Notebook: redesigning a two-helix minibinder against a Nitrospirota ATPase

The target is an ATPase from Nitrospirota, possibly one domain of a longer protein.

Target sequence: MKQVRPGVGRRKLRGPSNPRRSVPRQTDPYTSQRAITGPAACDVCHAIFEKKRWRFDQTAYEDLMAAKRPKLTTCPACNKIRDRYPEGVLALRWPGLSEHRRDVLGLLRKEETRAKKVNPLGRIMKIEETGKEWRVFTTSTKLAQRLGRELERAYHGASHYHWAHHDKLVRVVWEREA

Starting binder sequence: SSNSSMSSDFRELLLNMLRRAMRKYREYLRKKGIRSREEKERILEEYIRDFAEFFNMSVDEVRRLYEEIERNQ

Computed backbone of the complex, before any changes:
């Protein structure tokens, strides 16, 4: 039985699937504006671009470099990291963070590694550990959402989502009281 | 070990993110051809409120960051 809590000042009423910001593709200056017509490779992380998709493939990267005809560029994720241009901001709020520090950091990095197998453009850019909360910055909105879900699965608590109105940017708040 | 340290690193991040929001604001004004000062100020206030909501801050806190950006160009 699910009940809407009338009159309560919690911001759970807007779910993560709110499409009212209808311009995420158009407001991301790092993706798809260029016509990359042939295979390309990232000069930082060595991801390769083929058929309109980035992927990690070391053998294909080496073949491109050996042929001496690669279109070298910097992939959108590496550009976002260089420019400090996140798409996701994840807040972790839990008194148990210091006690579980190693395990939580391990979970975050493990999930990044798993997500990169599907989409290499999802990266953790920075983790800030403050006395009141940790903040994790990601190059993709999907990675921030994934991290929130995995924290919920591993440590319970709840994740809440806030989408920016004028930008391709999501804030995910995972919190647990005890 | 002061508890009043919203870290200077986080504050710098907020300033960077607000600069990004202001770039989006200026892009919007240019794209829509908005020239009226009154209309520019109304839209600016909307961007400030949206930023405050996104980061769970008060509008006054965001205004202080905005004023710092404007002082420093």
């Amino acid at each position: 039985m699910k009940q809407v809590r009338p009159g309560v000042g919690r911001r759970k009423l807007r779910g993560p699937s709110n499409p009212r910001r209808s311009v995420p593709r158009q407001t991301d200056p790092y993706t798809s504006q260029r016509a990359i017509t042939g295979p390309a490779a990232c000069d930082v992380c060595h991801a390769i671009f083929e058929k309109k998709r980035w992927r990690f493939d070391q053998t294909a990267y080496e073949d491109l470099m050996a042929a001496k005809r690669p279109k070298l560029t910097t992939c959108p994720a590496c550009n976002k990291i260089r420019d400090r241009y996140p798409e996701g901001v994840l807040a972790l709020r839990w008194p148990g963070l210091s006690e579980h520090r190693r395990d939580v950091l391990g979970l975050l990095r493990k999930e990044e590694t798993r997500a990169k197998k599907v989409n290499p453009l999802g990266r953790i850019m920075k983790i800030e550990e403050t006395g009141k909360e940790w903040r994790v910055f990601t190059t993709s909105t999907k990675l921030a959402q994934r991290l929130g879900r995995e924290l919920e699965r591993a440590y319970h608590g709840a994740s809440h989502y806030h989408w920016a109105h004028h930008d391709k940017l999501v804030r995910v708040v995972w919190e647990r009281e005890a | 070990s002061s508890n009043s340290s919203m870290s200077s690193d986080f504050r710098e991040l907020l300033l960077n993110m607000l600069r990004r929001a202001m770039r989006k604001y200026r892009e919007y004004l240019r794209k829509k051809g908005i020239r009226s000062r009154e209309e520019k100020e109304r839209i600016l206030e909307e961007y400030i409120r949206d930023f405050a909501e996104f980061f769970n801050m008060s509008v006054d806190e965001v205004r202080r960051l905005y004023e710092e950006i404007e002082r420093n160009q």

Every structure described here was predicted, and every verdict of better or worse binding was computed from the interfaces in those predicted structures; nothing was measured.

1. The starting design served as the first template. The mutation was p.Met17Phe, in the binder's helix 1, where Met17 lay against Pro86 and Leu169 of the target. The variant outperformed the template in silico. Phe17 kept both of those contacts and added target Val89. The pose shifted a little, and two contacts appeared in helix 2: the backbone of binder Phe54 hydrogen-bonded to target Arg171, and binder Phe55 came to rest on the same arginine. The likely reason is that a broad aromatic ring covers this greasy patch more fully than a thin methionine chain. Phe17 was carried forward in the new template.

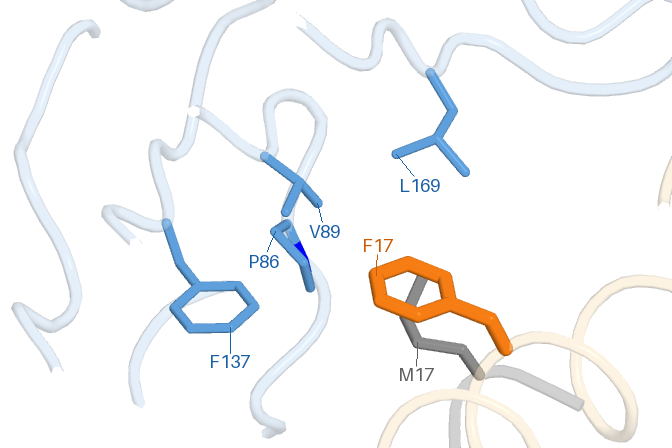
Close-up of p.Met17Phe, old side chain gray and new one orange, with target residues Pro86, Val89, Phe137 and Leu169 in blue. In every panel, a dashed line is a polar contact in that particular model; a bond that most other predictions lack is treated as absent in the text.

2. The next mutation was p.Leu13Asn, one helical turn before Phe17. In the template, binder Leu13 sat against target Phe137. Computed binding went down. Asn13 formed a hydrogen bond to target Glu128 instead, while binder Phe17 moved onto Phe137. The pose shifted, and both of the contacts that Phe54 and Phe55 had gained with target Arg171 disappeared. A polar amide is probably a poor partner for the phenylalanine that Leu13 had covered, and one new hydrogen bond did not make up for it. The template stayed as it was.

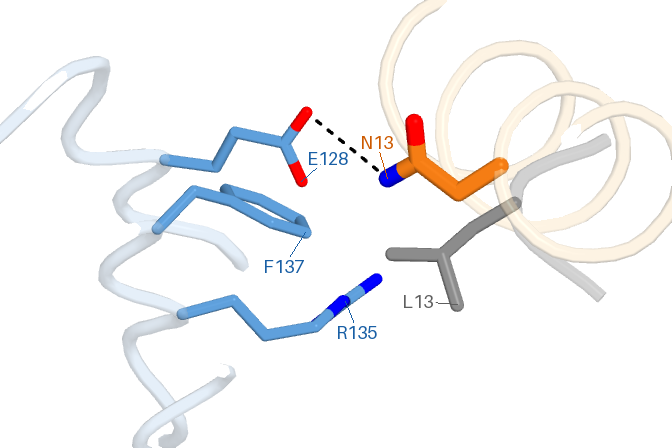
Close-up of p.Leu13Asn, with target residues Glu128, Arg135 and Phe137 drawn.

3. The mutation p.Tyr47Phe removed a single hydroxyl group from helix 2. Tyr47 of the template rested on target His166. The variant was predicted to impair binding severely. The binder was modelled in a different pose, in which Phe47 had no lasting contact with the target. The contacts do not explain why so small a change had so large an effect, since the template's Tyr47 showed no hydrogen bond to the target. The template was kept.

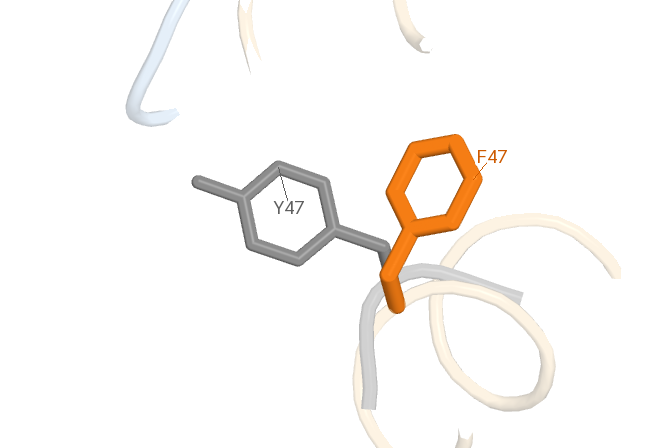
Close-up of p.Tyr47Phe, with the old binder laid onto the new pose and no target residue close enough to be drawn.

4. Two helix 1 mutations were combined: p.Leu13Val and p.Lys24Asn. Leu13 covered target Phe137, whereas Lys24 made only light contacts with target Gln26, Thr27, Pro29, Tyr85, His166 and Asp167. The pair was inferior by the score. Val13 still touched Phe137 and also reached Pro86, and the side chain of Asn24 hydrogen-bonded to the backbone of target His166. The pose shifted, and binder Asp50 formed a salt bridge with target Arg21. Both new side chains are shorter than the old ones, which may have thinned the contact, but the two effects cannot be separated. The template did not change.

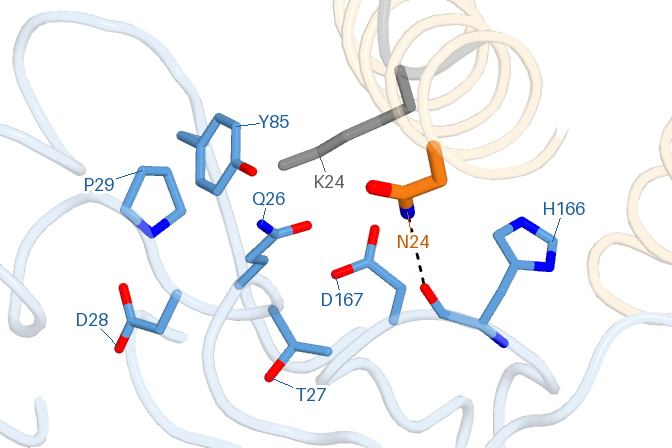
Close-up of p.Lys24Asn, with target residues Gln26, Thr27, Asp28, Pro29, Tyr85, His166 and Asp167 drawn.

5. The mutations p.Phe10Arg and p.Arg20Thr, both in helix 1, were made together. Phe10 leaned on target Arg135. Arg20 was one of the busiest binder residues: it lay against target Tyr85 and Leu169, hydrogen-bonded to Tyr85 and to the backbone of Pro86, and formed a salt bridge with Asp167. The variant underperformed the template in silico, and its pose was different. Arg10 paired with target Glu128 but sat near the like charge of Arg135. Thr20 kept a hydrogen bond to the Pro86 backbone and touched Glu87, but the salt bridge was gone. Threonine is short and uncharged, so it could not replace what Arg20 did for Asp167; how much each mutation cost is unknown. The template held.

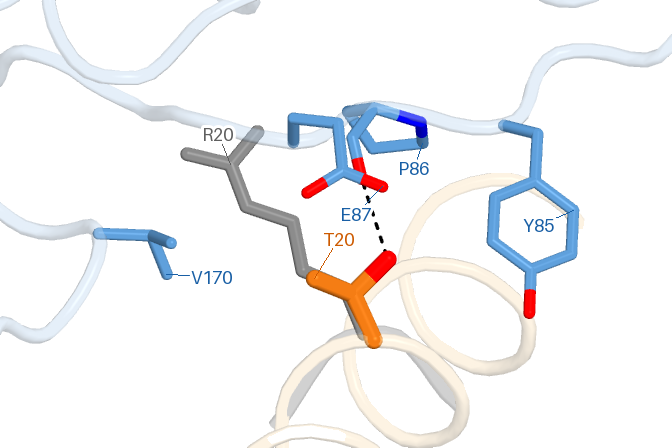
Close-up of p.Arg20Thr, with the old binder laid onto the new pose and target residues Tyr85, Pro86, Glu87 and Val170 drawn.

6. The mutations were p.Ser5Trp, in the loop before helix 1, and p.Phe54Glu, in helix 2. Ser5 only grazed target Lys132. Phe54 was buried among target His162, Trp163, Ala164, Leu169, Val170 and Arg171, with its backbone hydrogen-bonded to Arg171. Together the mutations were predicted to be strongly deleterious, and the binder could no longer be placed on the target with confidence, so no new contacts can be read. Putting a negative charge into a largely greasy pocket is the likelier cause, though the pair was not split. The template remained in place.

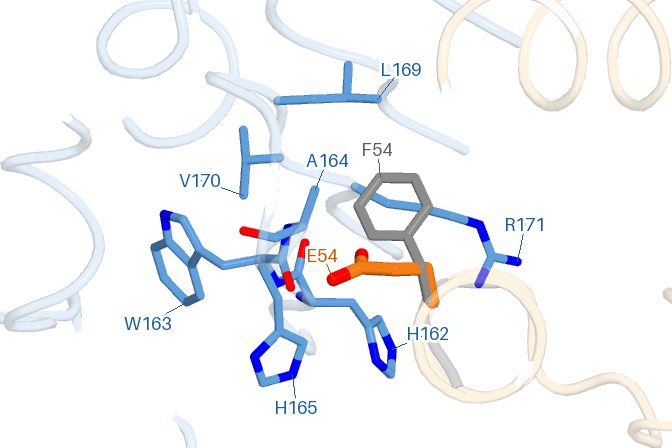
Close-up of p.Phe54Glu, with the variant laid onto the earlier design's pose and target residues His162, Trp163, Ala164, His165, Leu169, Val170 and Arg171 drawn.

7. Position 54 was changed again, this time with p.Phe54Ala, alongside p.Lys24Glu in helix 1. The template's Phe54 filled the pocket just described, and Lys24 brushed the target near Tyr85 and Asp167. Computed binding went down sharply. Again the placement was too uncertain for contacts to be assigned. Alanine leaves most of the phenylalanine's volume empty, and a glutamate at position 24 would bring negative charge towards target Asp167; either could have contributed. The template was retained.

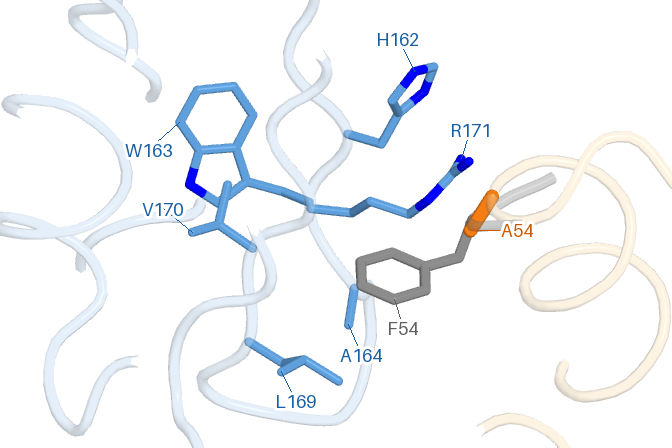
Close-up of p.Phe54Ala, with the variant laid onto the earlier design's pose and target residues His162, Trp163, Ala164, Leu169, Val170 and Arg171 drawn.

8. The mutation p.Ser7His was made in the loop before helix 1, where Ser7 made only a glancing contact with target Arg135. It was predicted to be neutral. His7 found no stable partner on the target. A position that contributes so little probably has little to lose, and the imidazole ring added nothing. The template was left alone.

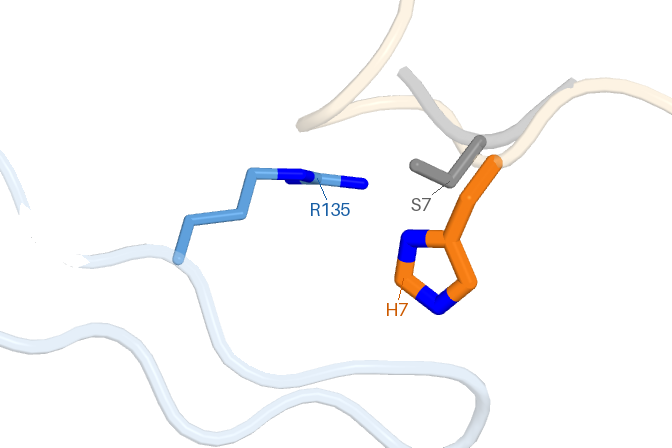
Close-up of p.Ser7His, with target residue Arg135 drawn.

9. Two core positions of helix 1 changed at once: p.Leu13Tyr and p.Phe17Arg. Leu13 covered target Phe137, and Phe17 covered Pro86, Val89 and Leu169. The variant was far inferior by the score, despite a long list of new contacts. Tyr13 touched target Arg84, Pro86, Met125 and Phe137. Arg17 lay against Tyr85, Pro86 and Leu169, hydrogen-bonded to Tyr85 and the Pro86 backbone, and formed a salt bridge with Asp167. Elsewhere, binder Asp9 paired with target Lys126, Phe10 reached Phe137 and Glu12 reached Arg84. In exchange, binder Arg20 lost its hydrogen bond to the Pro86 backbone, and Tyr47 and Phe55 lost their contacts with His166 and Arg171. Arg17 seems largely to have duplicated the work of Arg20 while giving up a greasy contact. The template was unchanged.

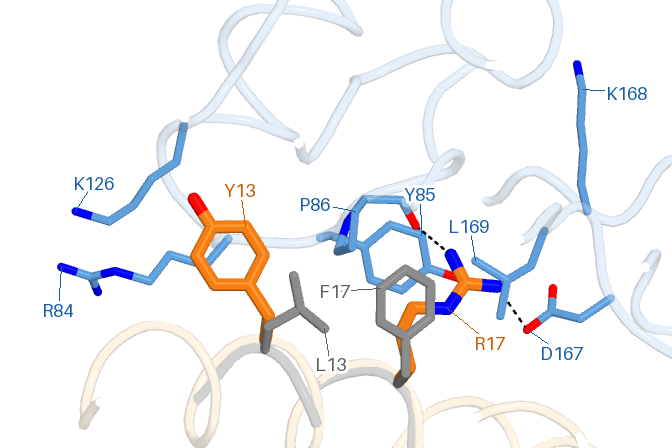
Close-up of p.Phe17Arg and p.Leu13Tyr, with the old binder laid onto the new pose and target residues Arg84, Tyr85, Pro86, Lys126, Asp167, Lys168 and Leu169 drawn.

10. The mutations p.Asp9Ser, in helix 1, and p.Glu53Asn, in helix 2, each removed a negative charge. Asp9 had a slight contact with target Arg135, and Glu53 had slight contacts with His162 and His165. The pair was predicted to improve binding. Ser9 formed a hydrogen bond to Arg135, while Asn53 merely skimmed His162. The new hydrogen bond is the only clear gain in the contacts, but neither mutation was tried alone, so the credit is shared. Ser9 and Asn53 joined Phe17 in the new template.

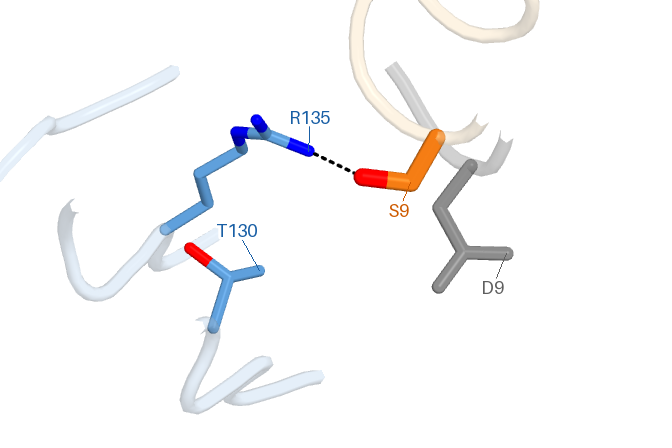
Close-up of p.Asp9Ser, with target residues Thr130 and Arg135 drawn.

11. The mutation was p.Phe55Glu, in helix 2, where Phe55 lay on target Arg171. It was predicted to be highly deleterious. The pose shifted, and Glu55 kept only a faint touch on Arg171. Opposite charges might have been expected to attract, but no salt bridge formed; the loss of the large aromatic surface probably mattered more. The template stood.

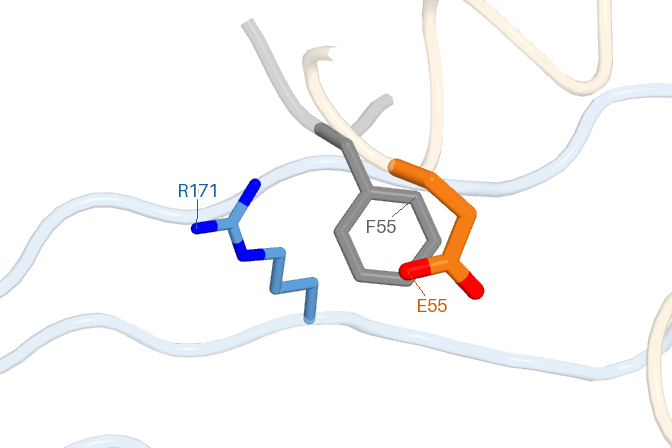
Close-up of p.Phe55Glu, with target residue Arg171 drawn.

12. The mutation p.Phe54His was tested by itself. Phe54 still filled the pocket lined by target His162, Trp163, Ala164, Leu169, Val170 and Arg171, with its backbone hydrogen-bonded to Arg171. The variant fell far behind the template in silico, and no trustworthy placement of the binder emerged. Histidine keeps an aromatic ring, but a smaller and more polar one, which probably suits these greasy surroundings badly. The template was not replaced.

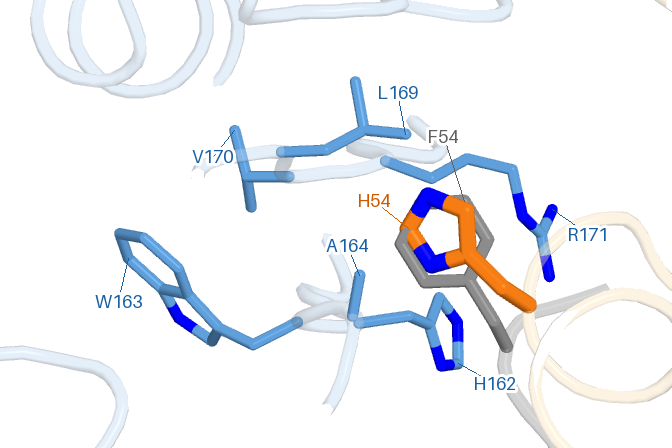
Close-up of p.Phe54His, with target residues His162, Trp163, Ala164, Leu169, Val170 and Arg171 drawn.

13. The loop was revisited with p.Ser7Ile. Ser7 had only its marginal contact with target Arg135. This time computed binding went down. Ile7 made no lasting contact of its own. Nearby, binder Met6 settled on target Thr130, and the hydrogen bond between binder Ser9 and Arg135 was lost. That loss may account for the result, as isoleucine is bulky and cannot offer a side-chain hydrogen bond in return. Ser7 stayed in the template.

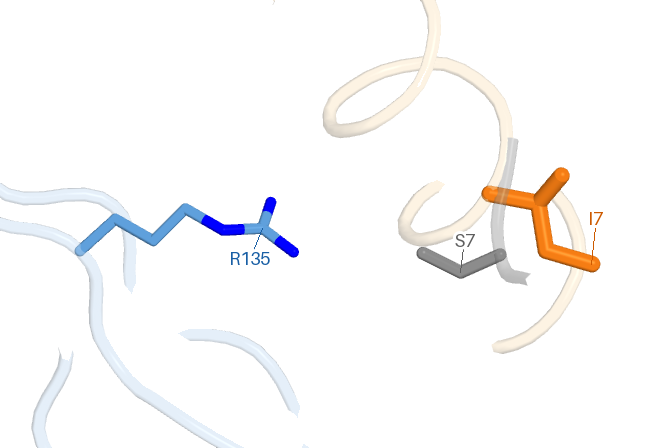
Close-up of p.Ser7Ile, with target residue Arg135 drawn.

14. The mutations p.Phe17Gln and p.Phe54Ile changed both large aromatic anchors. Phe17 covered target Pro86, Val89 and Leu169; Phe54 occupied its six-residue pocket. The pair was predicted to impair binding badly. Gln17 hydrogen-bonded to the backbone of target Arg84 and still touched Pro86. Ile54 retained Trp163, Ala164, Leu169 and Arg171, along with the backbone hydrogen bond, but lost His162 and Val170. The pose shifted. Binder Phe10 reached Glu128, Arg20 hydrogen-bonded to Tyr85 and Asp50 to the His165–His166 segment, at the backbone of His166; binder Ser9, Arg20 and Lys24 lost contacts with Arg135, Leu169 and the Thr27 backbone. Less greasy surface at two sites is a plausible cause, with the shares unknown. The template was preserved.

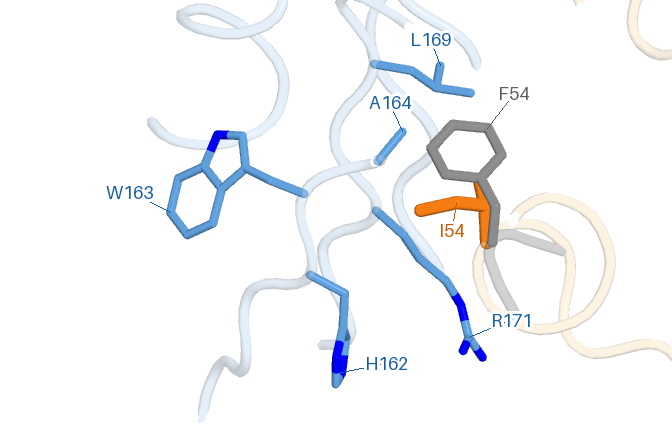
Close-up of p.Phe54Ile, with the old binder laid onto the new pose and target residues His162, Trp163, Ala164, Leu169 and Arg171 drawn.

15. The mutation p.Phe54Tyr added just one hydroxyl group to the residue in the helix 2 pocket. The template's Phe54 touched all six pocket residues of the target. The variant was far inferior by the score. Tyr54 still met Ala164, Leu169, Val170 and Arg171, and its side chain hydrogen-bonded to the Val170 backbone, but His162 and Trp163 were no longer in contact. The pose shifted, and binder Lys24 lost its hydrogen bond to the Thr27 backbone. The extra polar group probably fits poorly here, even with a hydrogen bond to satisfy it. Phe54 remained in the template.

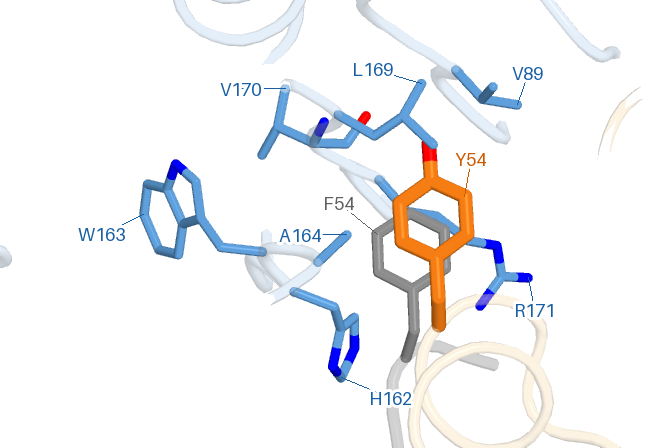
Close-up of p.Phe54Tyr, with target residues Val89, His162, Trp163, Ala164, Leu169, Val170 and Arg171 drawn.

16. Two helix 2 mutations came together: p.Asp50Glu and p.Phe54Leu. Asp50 lay against target Ala164, His165 and His166, and its side chain hydrogen-bonded to the His165 backbone. Phe54 filled its usual pocket. The pair was predicted to be neutral. Glu50 kept its neighbors and hydrogen-bonded to the backbone of both histidines. Leu54 held His162, Trp163, Leu169 and Arg171, as well as the backbone hydrogen bond, despite a shifted pose. Both replacements preserve the character of the originals, acidic and greasy respectively, which may be why little changed; a gain at one site hiding a loss at the other cannot be excluded. The template was not updated.

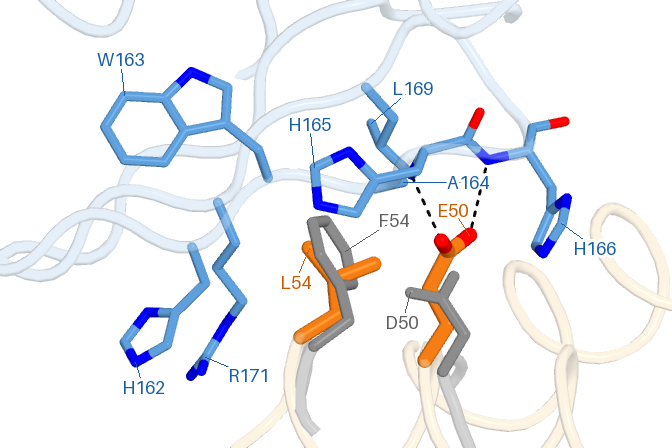
Close-up of p.Phe54Leu and p.Asp50Glu, with target residues His162, Trp163, Ala164, His165, His166, Leu169 and Arg171 drawn.

17. The mutations p.Phe17Asn and p.Lys24His were both in helix 1. Phe17 covered target Pro86, Val89 and Leu169. Lys24 now hydrogen-bonded to Tyr85 and to the Thr27 backbone, and formed a salt bridge with Asp167. The variant underperformed by a wide margin in silico, and the binder had no reliable position on the target. A small polar asparagine is a poor substitute for phenylalanine on a greasy patch, and histidine is shorter than lysine and less reliably charged. Either change could have done the damage. The template persisted.

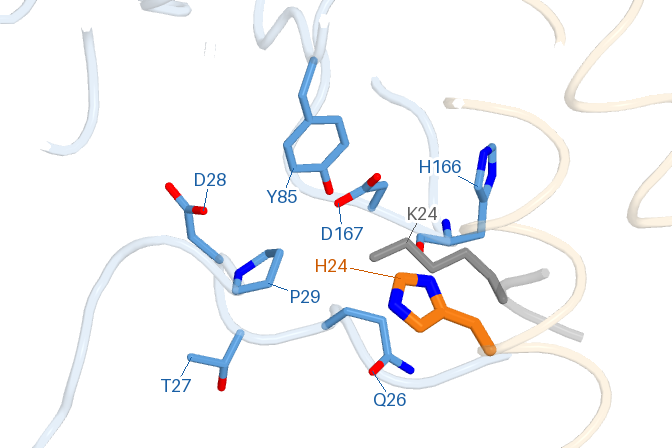
Close-up of p.Lys24His, with target residues Gln26, Thr27, Asp28, Pro29, Tyr85, His166 and Asp167 drawn.

18. The mutation was p.Ala21Phe, in helix 1, at a position where Ala21 had no lasting contact with the target. The variant was superior by the score. Phe21 came to rest on target Ala164, next to the region held by binder Phe54. The simplest inference is that a large greasy side chain gained surface where the small alanine had reached nothing. Phe21 was added to the template.

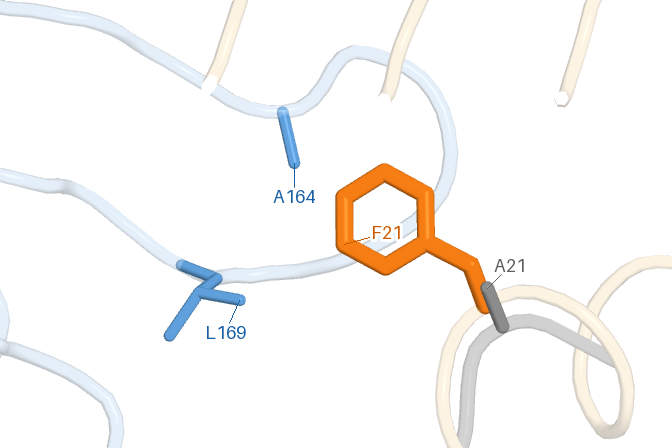
Close-up of p.Ala21Phe, with target residues Ala164 and Leu169 drawn.

This last variant was the overall best. It carried p.Asp9Ser, p.Met17Phe, p.Ala21Phe and p.Glu53Asn, and its computed binding was far better than that of the starting design.

Final binder sequence: SSNSSMSSSFRELLLNFLRRFMRKYREYLRKKGIRSREEKERILEEYIRDFANFFNMSVDEVRRLYEEIERNQ

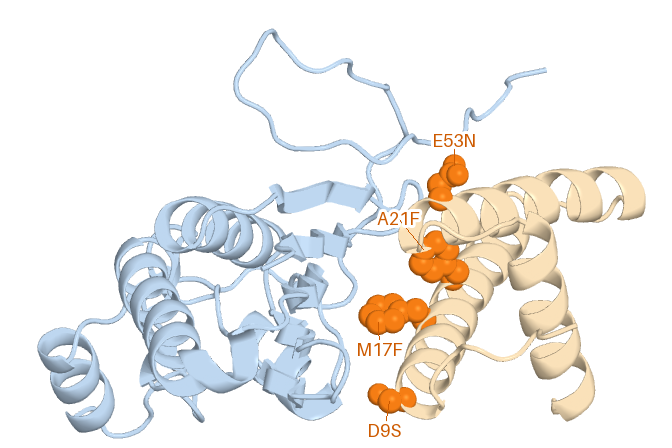
The whole final complex, target pale blue and binder pale orange, with the side chains that differ from the start shown as orange spheres.

What this target wants from a binder, as far as the predictions go, is a greasy core with charged and polar contacts around it. Position 54 carries the most contacts. Phenylalanine is favored there; tyrosine and histidine were each strongly unfavorable alone, and alanine, glutamate and isoleucine failed in pairs. Leucine was tolerated only alongside p.Asp50Glu. Phenylalanine is also favored at position 55, on target Arg171, where glutamate did badly.

In helix 1, the predictions favor phenylalanine over methionine at position 17, against target Pro86, Val89 and Leu169. Arginine, glutamine and asparagine there all belonged to failing pairs. Leucine suits position 13, facing target Phe137: asparagine alone was worse, while valine and tyrosine were worse in combination. At position 21, phenylalanine improved on alanine by reaching target Ala164.

Around this core, arginine at position 20 and lysine at position 24 supply positive charge for target Asp167. Their replacements were always tested in pairs, so their separate worth is unproven. An acidic residue at position 50 suits the target's His165 and His166 backbone, and tyrosine at position 47 is best kept, though the reason is unclear. Serine at position 9 may help through target Arg135, but it arrived together with Asn53. Position 7 accepted histidine but not isoleucine.

The predictions advise against polar or charged side chains in the greasy core, and against counting new contacts as proof of improvement: the variant with Tyr13 and Arg17 gained many and still scored far worse.